Antibody Fv design against a bacterial plasmid stabilization protein

This site asks a binder to cover hydrophobic side chains while satisfying the charges around them. The target, a bacterial plasmid stabilization system protein, presents a largely helical surface where aliphatic and aromatic groups lie among lysines and acids, so a side chain that suits one residue may be at odds with the next.

Target sequence: MLNLTFHPDLSQEIKSSYDWYQLQAKGLGDDFIKELEPAFKTILALPRTWPKFGANHHRFLLSRFPFSVIYQVHSDNLYVIAIMHNSKNPGYWLKRG

Starting Fv: VH: EVQLVESGGGLVQPGGSLRLSCAASGYTFSSNYMHWVRQAPGKGLEWVARVRPSDGSTSYNQKFKGRFTLSVDNSKNTAYLQMNSLRAEDTAVYYCARSNTDWWGQGTLVTVSS VL: DIQMTQSPSSLSASVGDRVTITCRSSQSNLAGLGFAILHWYQQKPGKAPKLLIYTTDELLSGVPSRFSGSGSGTDFTLTISSLQPEDFATYFCSQNDGDTQTFGQGTKVEIK

Computed backbone of the complex, before any changes:
Amino acid sequence: MLNLTFHPDLSQEIKSSYDWYQLQAKGLGDDFIKELEPAFKTILALPRTWPKFGANHHRFLLSRFPFSVIYQVHSDNLYVIAIMHNSKNPGYWLKRG
Amino acid sequence: EVQLVESGGGLVQPGGSLRLSCAASGYTFSSNYMHWVRQAPGKGLEWVARVRPSDGSTSYNQKFKGRFTLSVDNSKNTAYLQMNSLRAEDTAVYYCARSNTDWWGQGTLVTVSS
Amino acid sequence: DIQMTQSPSSLSASVGDRVTITCRSSQSNLAGLGFAILHWYQQKPGKAPKLLIYTTDELLSGVPSRFSGSGSGTDFTLTISSLQPEDFATYFCSQNDGDTQTFGQGTKVEIK
């Protein structure tokens, strides 16, 4: 099984999305976070199955929230680049590579 | 103003049952998670369970699963904690709290004693 | 399920002292993410707990600036920079994983 690793900018992305959902309804941000670990486990089980997103990335859609896990598959790890709102342009994370 | 008011506490014998109520006002009850947290006399806080009132989805501290059941009545903006097979160690103040526990009720005392 | 270990269990301090309380969470798949739903509460005798710090380091409105939170991964800290008479209380941390929640056992801060 590949090691799961995260780009350092993810912490602020996650916090911003969490805070926004909590402002909409108390507990909704908790639901957003709850979906992340199962998503990472699903990706780790079949890392190359999910649709390619550009040359070097894959995109996994969350089920309840309009967000995508953007990741790369390396020889020893699965590197999560972004947890992106589906309406955002992907350019902001392209330099994370 | 947000208010959470617990009721239904009291003295009960071991093996007995009790239903606690948490009446909520001042916010949209159906869209916000509700938690039960307890505190035995002189002890720390212990999370019991939470519910999403909109669909009744629940999660429990495994310690209490099977004995405690959390439910809601959205028409009354009220959450319920049904406690069965009570033991002396269930003696505690039971609080209801809104999600992320940013607002707490005053608590209701449950005493389980012969 | 997350387990929280809080230390110390109690401490004695004087007005004006700097106080530090720690929480350590059990390891999770999300430990490397750098974000935690980790909160700090204050509880005075006979009262319900009061939320002080939200998501590790965000002070709630009305909480004095002498309170601060920090930490990452599995290690988190509440600091009171200059203890005041009203700060003698029991402090709890909690963390949730989006589904279940766990409290630390508490730290009683007493007058020396």

The structures and binding effects described here are inferred by computation, and none has been observed experimentally. Antibody residues carry H: or L: for the heavy or light chain, and target residues have no prefix. Numbering is sequential along each chain. Each mutant is compared with the parent, the best design up to that point.

At the outset, CDR-L1 covers a hydrophobic patch that includes F6, I14, Y18, I33 and F40. The heavy chain meets the loop at K26 and G27 and the nearby D31, while L:E58 and L:D99 form salt bridges with K15 and K34.

Mutant 1. L:F35W, in CDR-L1, gives a large predicted loss. The parent's phenylalanine nestles among I14, K15, Y18 and I33, whereas the tryptophan version cannot be placed reliably on the target. The likely explanation is that this hollow accommodates a phenyl ring but has too little room for an indole.

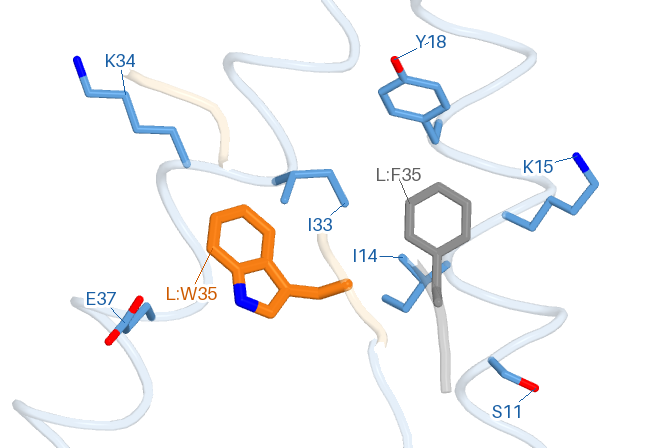
L:F35W laid onto the parent's pose near I14, K15, Y18 and I33, with the old side chain gray, the new one orange and target residues blue. These views use one predicted model apiece and draw its polar contacts as dashes; the discussion ignores those that don't recur across predictions.

Mutant 2. With H:N100H, in CDR-H3, predicted affinity is essentially unchanged. Asparagine hydrogen bonds to Y18, while histidine only grazes Y18, Q22 and D30. Giving up that bond at no evident cost suggests that it contributes little. The starting design remains the parent.

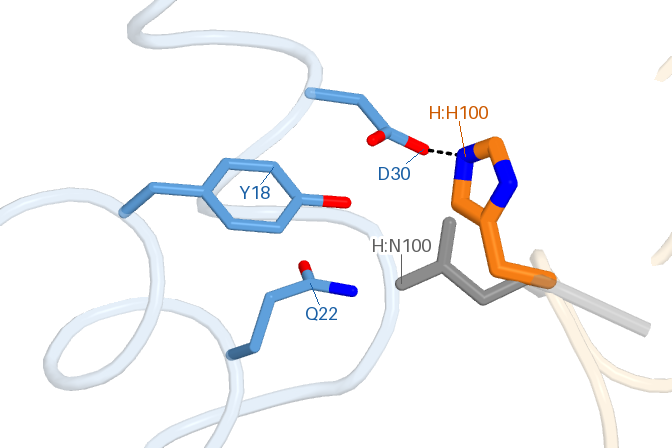
H:N100H beside Y18, Q22 and D30.

Mutant 3. H:S99R, also in CDR-H3, makes predicted affinity much lower. Serine rests against K26, and with arginine in its place no dependable model of the complex emerges. A long, positive side chain beside the lysine could bring both crowding and repulsion, and this edit cannot separate the two.

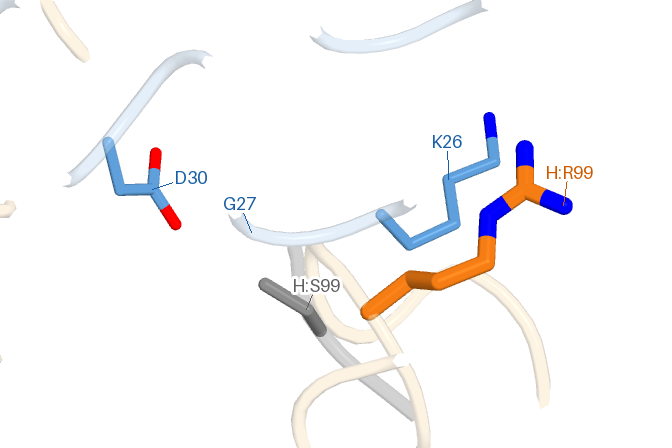
H:S99R superimposed on the parent's pose, with K26, G27 and D30.

Mutant 4. The CDR-L3 edit L:D97L produces a large predicted loss. The aspartate makes only marginal contact with I33 and K34, yet leucine leaves the binding geometry uncertain. Direct contacts do not explain so large an effect. The acid may support the loop's shape or attract K34 from a distance.

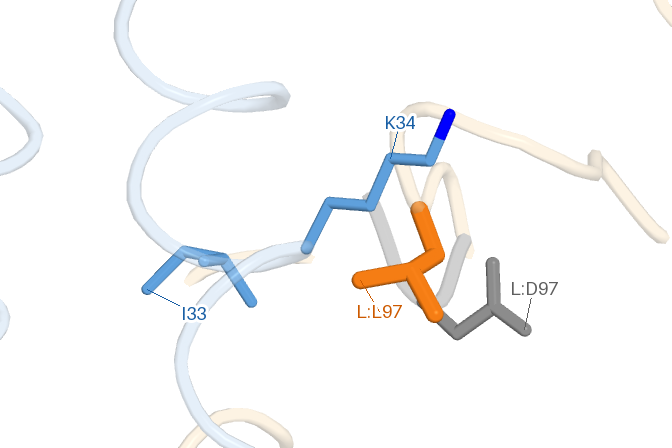
L:D97L overlaid on the parent's pose near I33 and K34.

Mutant 5. H:N32D, in CDR-H1, brings a predicted gain. Both asparagine and aspartate lie against K26 and hydrogen bond to its backbone. Because the two are nearly the same shape, the benefit plausibly comes from placing negative charge near the lysine, although no salt bridge appears. Elsewhere, L:N29 picks up a contact with L4. This mutant becomes the parent.

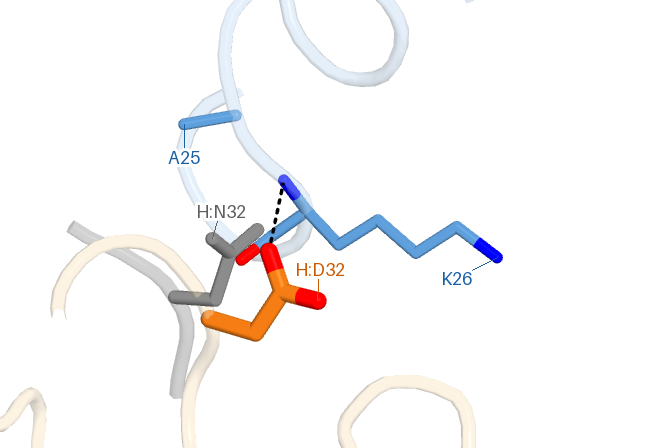
H:N32D next to A25 and K26.

Mutant 6. For L:N96K, in CDR-L3, predicted affinity is much lower. Asparagine scarcely reaches D30, while lysine presses against it and forms a salt bridge. The surrounding interface shifts, however. H:Y33 no longer lies against D31, and L:N29 loses its contact with L4 and a hydrogen bond to E37. New contacts from L:L30 to I14, L:L33 to L10 and L:T55 to D19 apparently fail to compensate. Making room for the lysine may cost more than its ion pair returns.

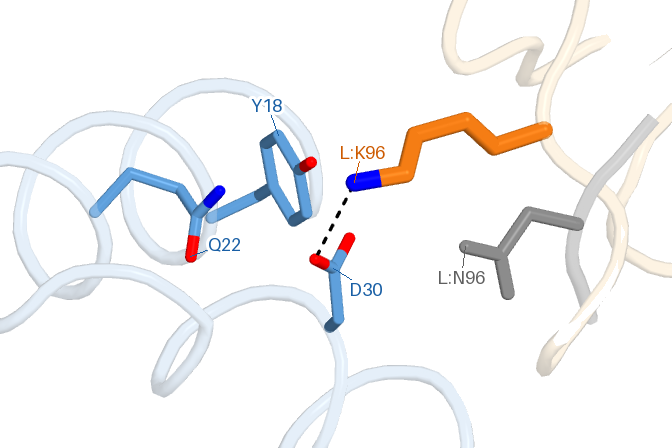
L:N96K with Y18, Q22 and D30.

Mutant 7. L:L30M, in CDR-L1, leaves predicted affinity about level. Leucine sits against E37 and shares a backbone hydrogen bond with it. Methionine lacks that bond but spreads across L36, E37 and F40, and hydrogen bonds appear from H:S99 to the G27 backbone and from L:N96 to D30. Either aliphatic side chain seems adequate for this surface, and the parent keeps leucine.

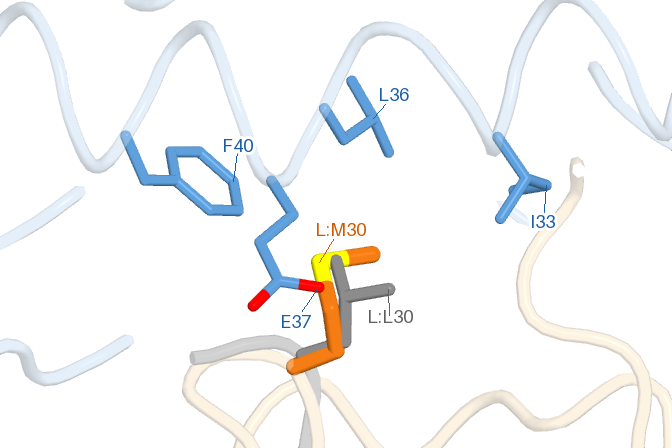
L:L30M among I33, L36, E37 and F40.

Mutant 8. L:D97S, in CDR-L3, results in a predicted loss. Serine, like aspartate, stays at the fringe of I33 and K34, and L:L33 adds a contact with L10, so the contacts offer no explanation. Since a small polar residue and a hydrophobic one both fall short here, the carboxylate itself probably matters. Serine is the milder replacement.

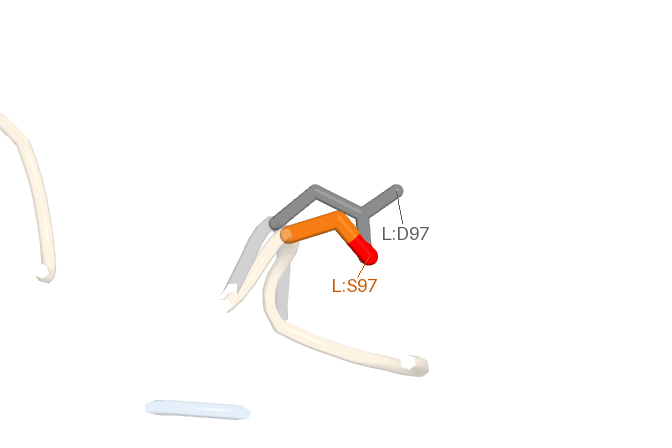
L:D97S, with no target residue close enough to be drawn.

Mutant 9. The CDR-L1 edit L:N29Y is predicted to be roughly neutral. Asparagine touches L4 and E37 and hydrogen bonds with the latter, whereas tyrosine keeps only its contact against E37. The ring's broader surface may offset the missing polar interactions, or those interactions may be worth little. The edit is not carried forward.

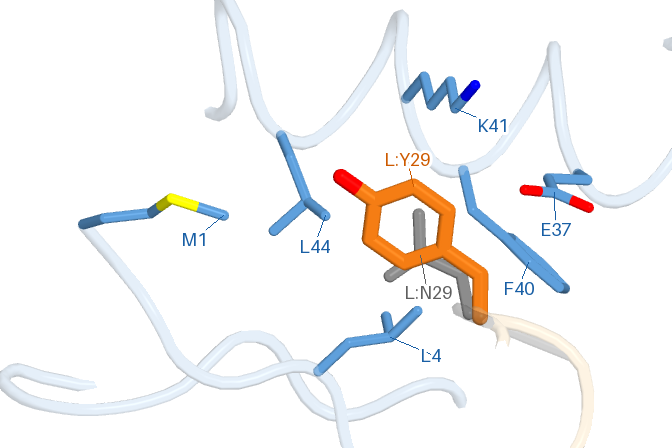
L:N29Y near L4, E37, F40 and K41.

Mutant 10. A large predicted loss follows L:G32F, in CDR-L1. Glycine only brushes F6, and phenylalanine makes a fuller contact with it, but L:N29 comes away from L4 and L:L33 from F40. Pairing aromatic rings is chemically reasonable, yet here it seems to displace the neighbouring residues. The loop may also need a backbone conformation that glycine adopts more easily.

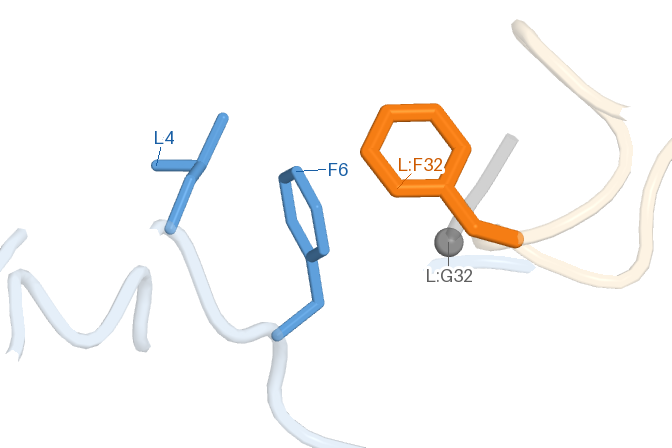
L:G32F beside L4 and F6.

Mutant 11. With H:R52F, in CDR-H2, predicted affinity is far lower. Arginine forms a salt bridge with D31 despite lying close to the like charge of R64. Phenylalanine can neither pair with the acid nor hydrogen bond to it, and the mutant has no well-defined binding mode. The salt bridge appears to outweigh any repulsion from R64.

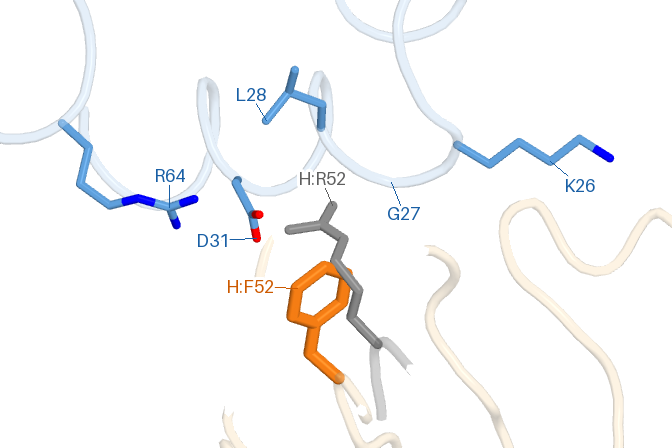
H:R52F laid onto the parent's pose, with K26, G27, L28, D31 and R64.

Mutant 12. L:I37F, in CDR-L1, causes a large predicted loss. Isoleucine fits against Y18, D30 and I33, while the phenylalanine mutant yields no trustworthy placement. As at L:F35, which shares Y18 and I33 as partners, a larger hydrophobic group probably overfills a space that is already well occupied.

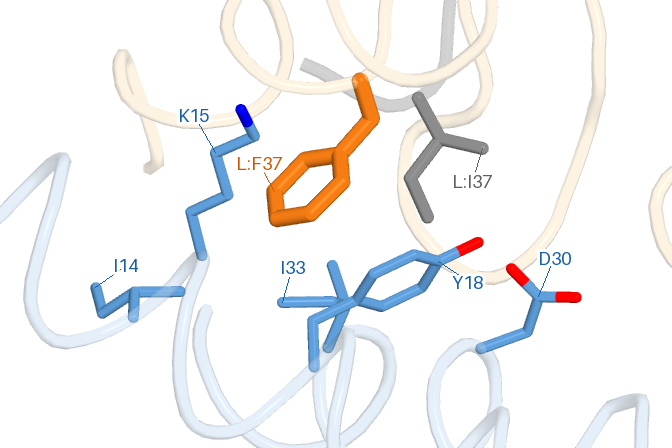
L:I37F superimposed on the parent's pose among I14, K15, Y18, D30 and I33.

Mutant 13. For H:R98H, in CDR-H3, predicted affinity is higher. Arginine holds a positive charge close to K26, whereas histidine, shorter and mostly neutral at physiological pH, settles against the lysine. L:N96 also gains a hydrogen bond to D30. Relief of repulsion is a likely cause, in keeping with the effect of H:N32D beside the same lysine. The parent now carries both H:N32D and H:R98H.

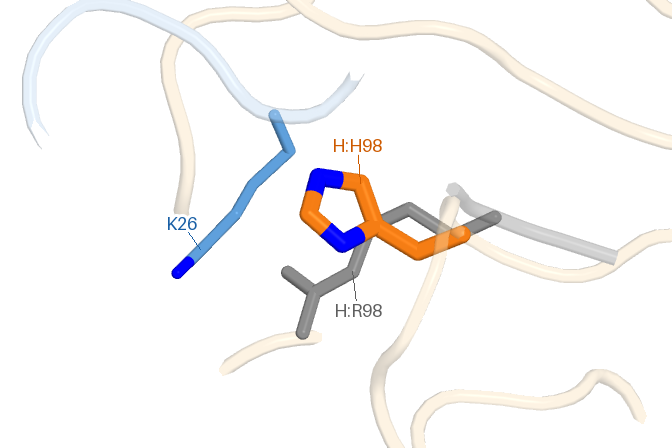
H:R98H next to K26.

Mutant 14. H:S99D, in CDR-H3, makes no appreciable difference to predicted affinity. Aspartate keeps serine's contact with K26 and adds hydrogen bonds to Q22 and the G27 backbone, but it also approaches the negative D30. These effects may cancel. The position tolerates a short acid far better than it did arginine, though the parent retains serine.

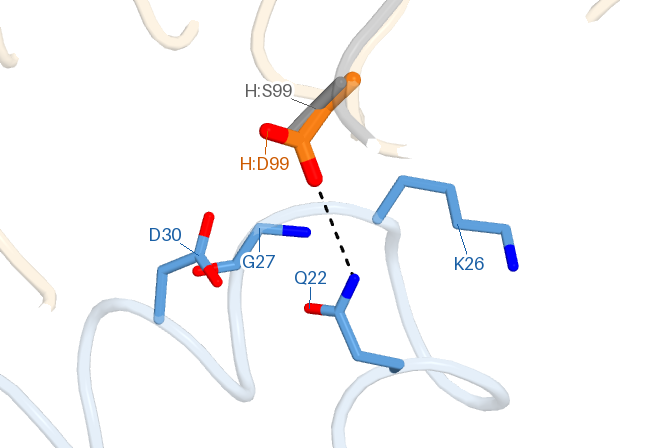
H:S99D with Q22, K26, G27 and D30.

Mutant 15. L:L30M, made this time alongside H:R98H, gives neither a predicted gain nor a loss. In this parent, leucine already reaches L36, E37 and F40, and methionine covers the same residues without the backbone hydrogen bond to E37. L:L33 gains contact with I14 and L:T55 hydrogen bonds to K15, while H:R50 loses its salt bridge with D31 and L:N29 leaves L4. The two side chains again look interchangeable, and leucine stays.

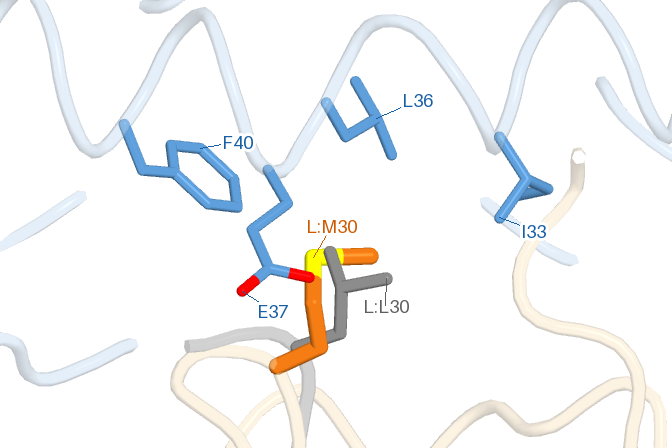
L:L30M beside I33, L36, E37 and F40.

Mutant 16. With L:N29Y on this same parent, predicted affinity holds steady. Tyrosine again lies against E37 but gives up asparagine's hydrogen bond to it and the contact with L4. L:I37 and L:N96 also lose their interactions with D30. The similar outcome on both parents suggests that this CDR-L1 position is permissive, and the parent is unchanged.

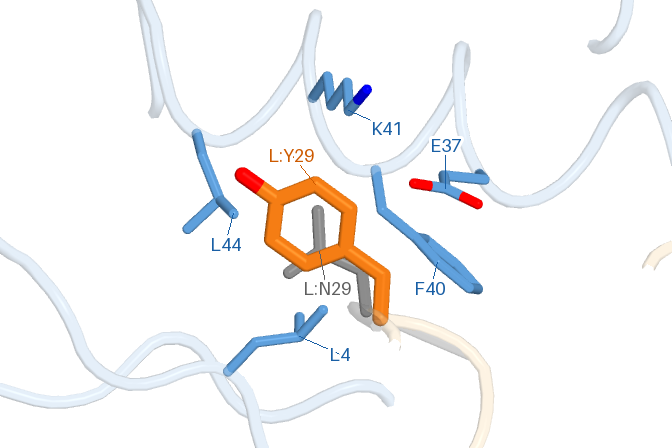
L:N29Y with L4, E37, F40, K41 and L44.

Mutant 17. L:G34K, in CDR-L1, leads to a predicted loss. Glycine makes glancing contact with S11, and the lysine mutant forms a backbone hydrogen bond there. H:R50 gains a salt bridge with D30 and L:L33 reaches L10, but L:L33 leaves F40, L:N29 leaves L4, and H:R52 loses its hydrogen bond to the G27 backbone. The same CDR-L1 contacts vanish with L:G32F, which suggests that replacing either glycine with a large residue disturbs how the loop sits. The edit is dropped.

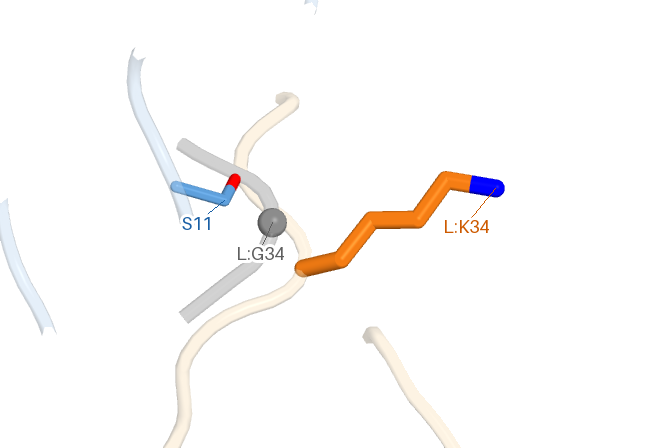
L:G34K beside S11.

The best design overall is mutant 13, which carries H:N32D and H:R98H. It shows a large predicted gain over the starting Fv, with moderate confidence in the modelled interface.

Final Fv: VH: EVQLVESGGGLVQPGGSLRLSCAASGYTFSSDYMHWVRQAPGKGLEWVARVRPSDGSTSYNQKFKGRFTLSVDNSKNTAYLQMNSLRAEDTAVYYCAHSNTDWWGQGTLVTVSS VL: DIQMTQSPSSLSASVGDRVTITCRSSQSNLAGLGFAILHWYQQKPGKAPKLLIYTTDELLSGVPSRFSGSGSGTDFTLTISSLQPEDFATYFCSQNDGDTQTFGQGTKVEIK

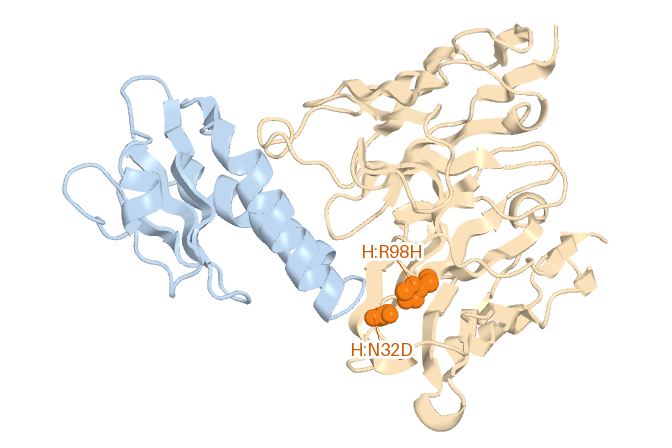
The whole final complex, with the target pale blue, the binder pale orange and the side chains that differ from the start shown as orange spheres.

For this target, the predictions favor less positive charge around K26, with aspartate at H:32, histidine at H:98 and a short residue, serine or aspartate, at H:99. They favor keeping H:R52 opposite D31, which H:Y33 and H:R50 also engage, and keeping L:D97 despite its sparse contacts. The salt bridges from L:E58 to K15 and L:D99 to K34 are present at both start and finish, although no edit tests them.

On the hydrophobic patch, the predictions favor the existing fit of L:F35 and L:I37 against Y18 and I33, with L:G32 and L:G34 flanking L:L33, which covers F6 and F40. There is more latitude at L:29 (asparagine or tyrosine), L:30 (leucine or methionine) and H:100 (asparagine or histidine). They argue against larger rings at L:35 and L:37, large residues in place of those glycines, arginine near K26 at H:98 or H:99, and lysine at L:96, where a new salt bridge comes at the expense of established contacts.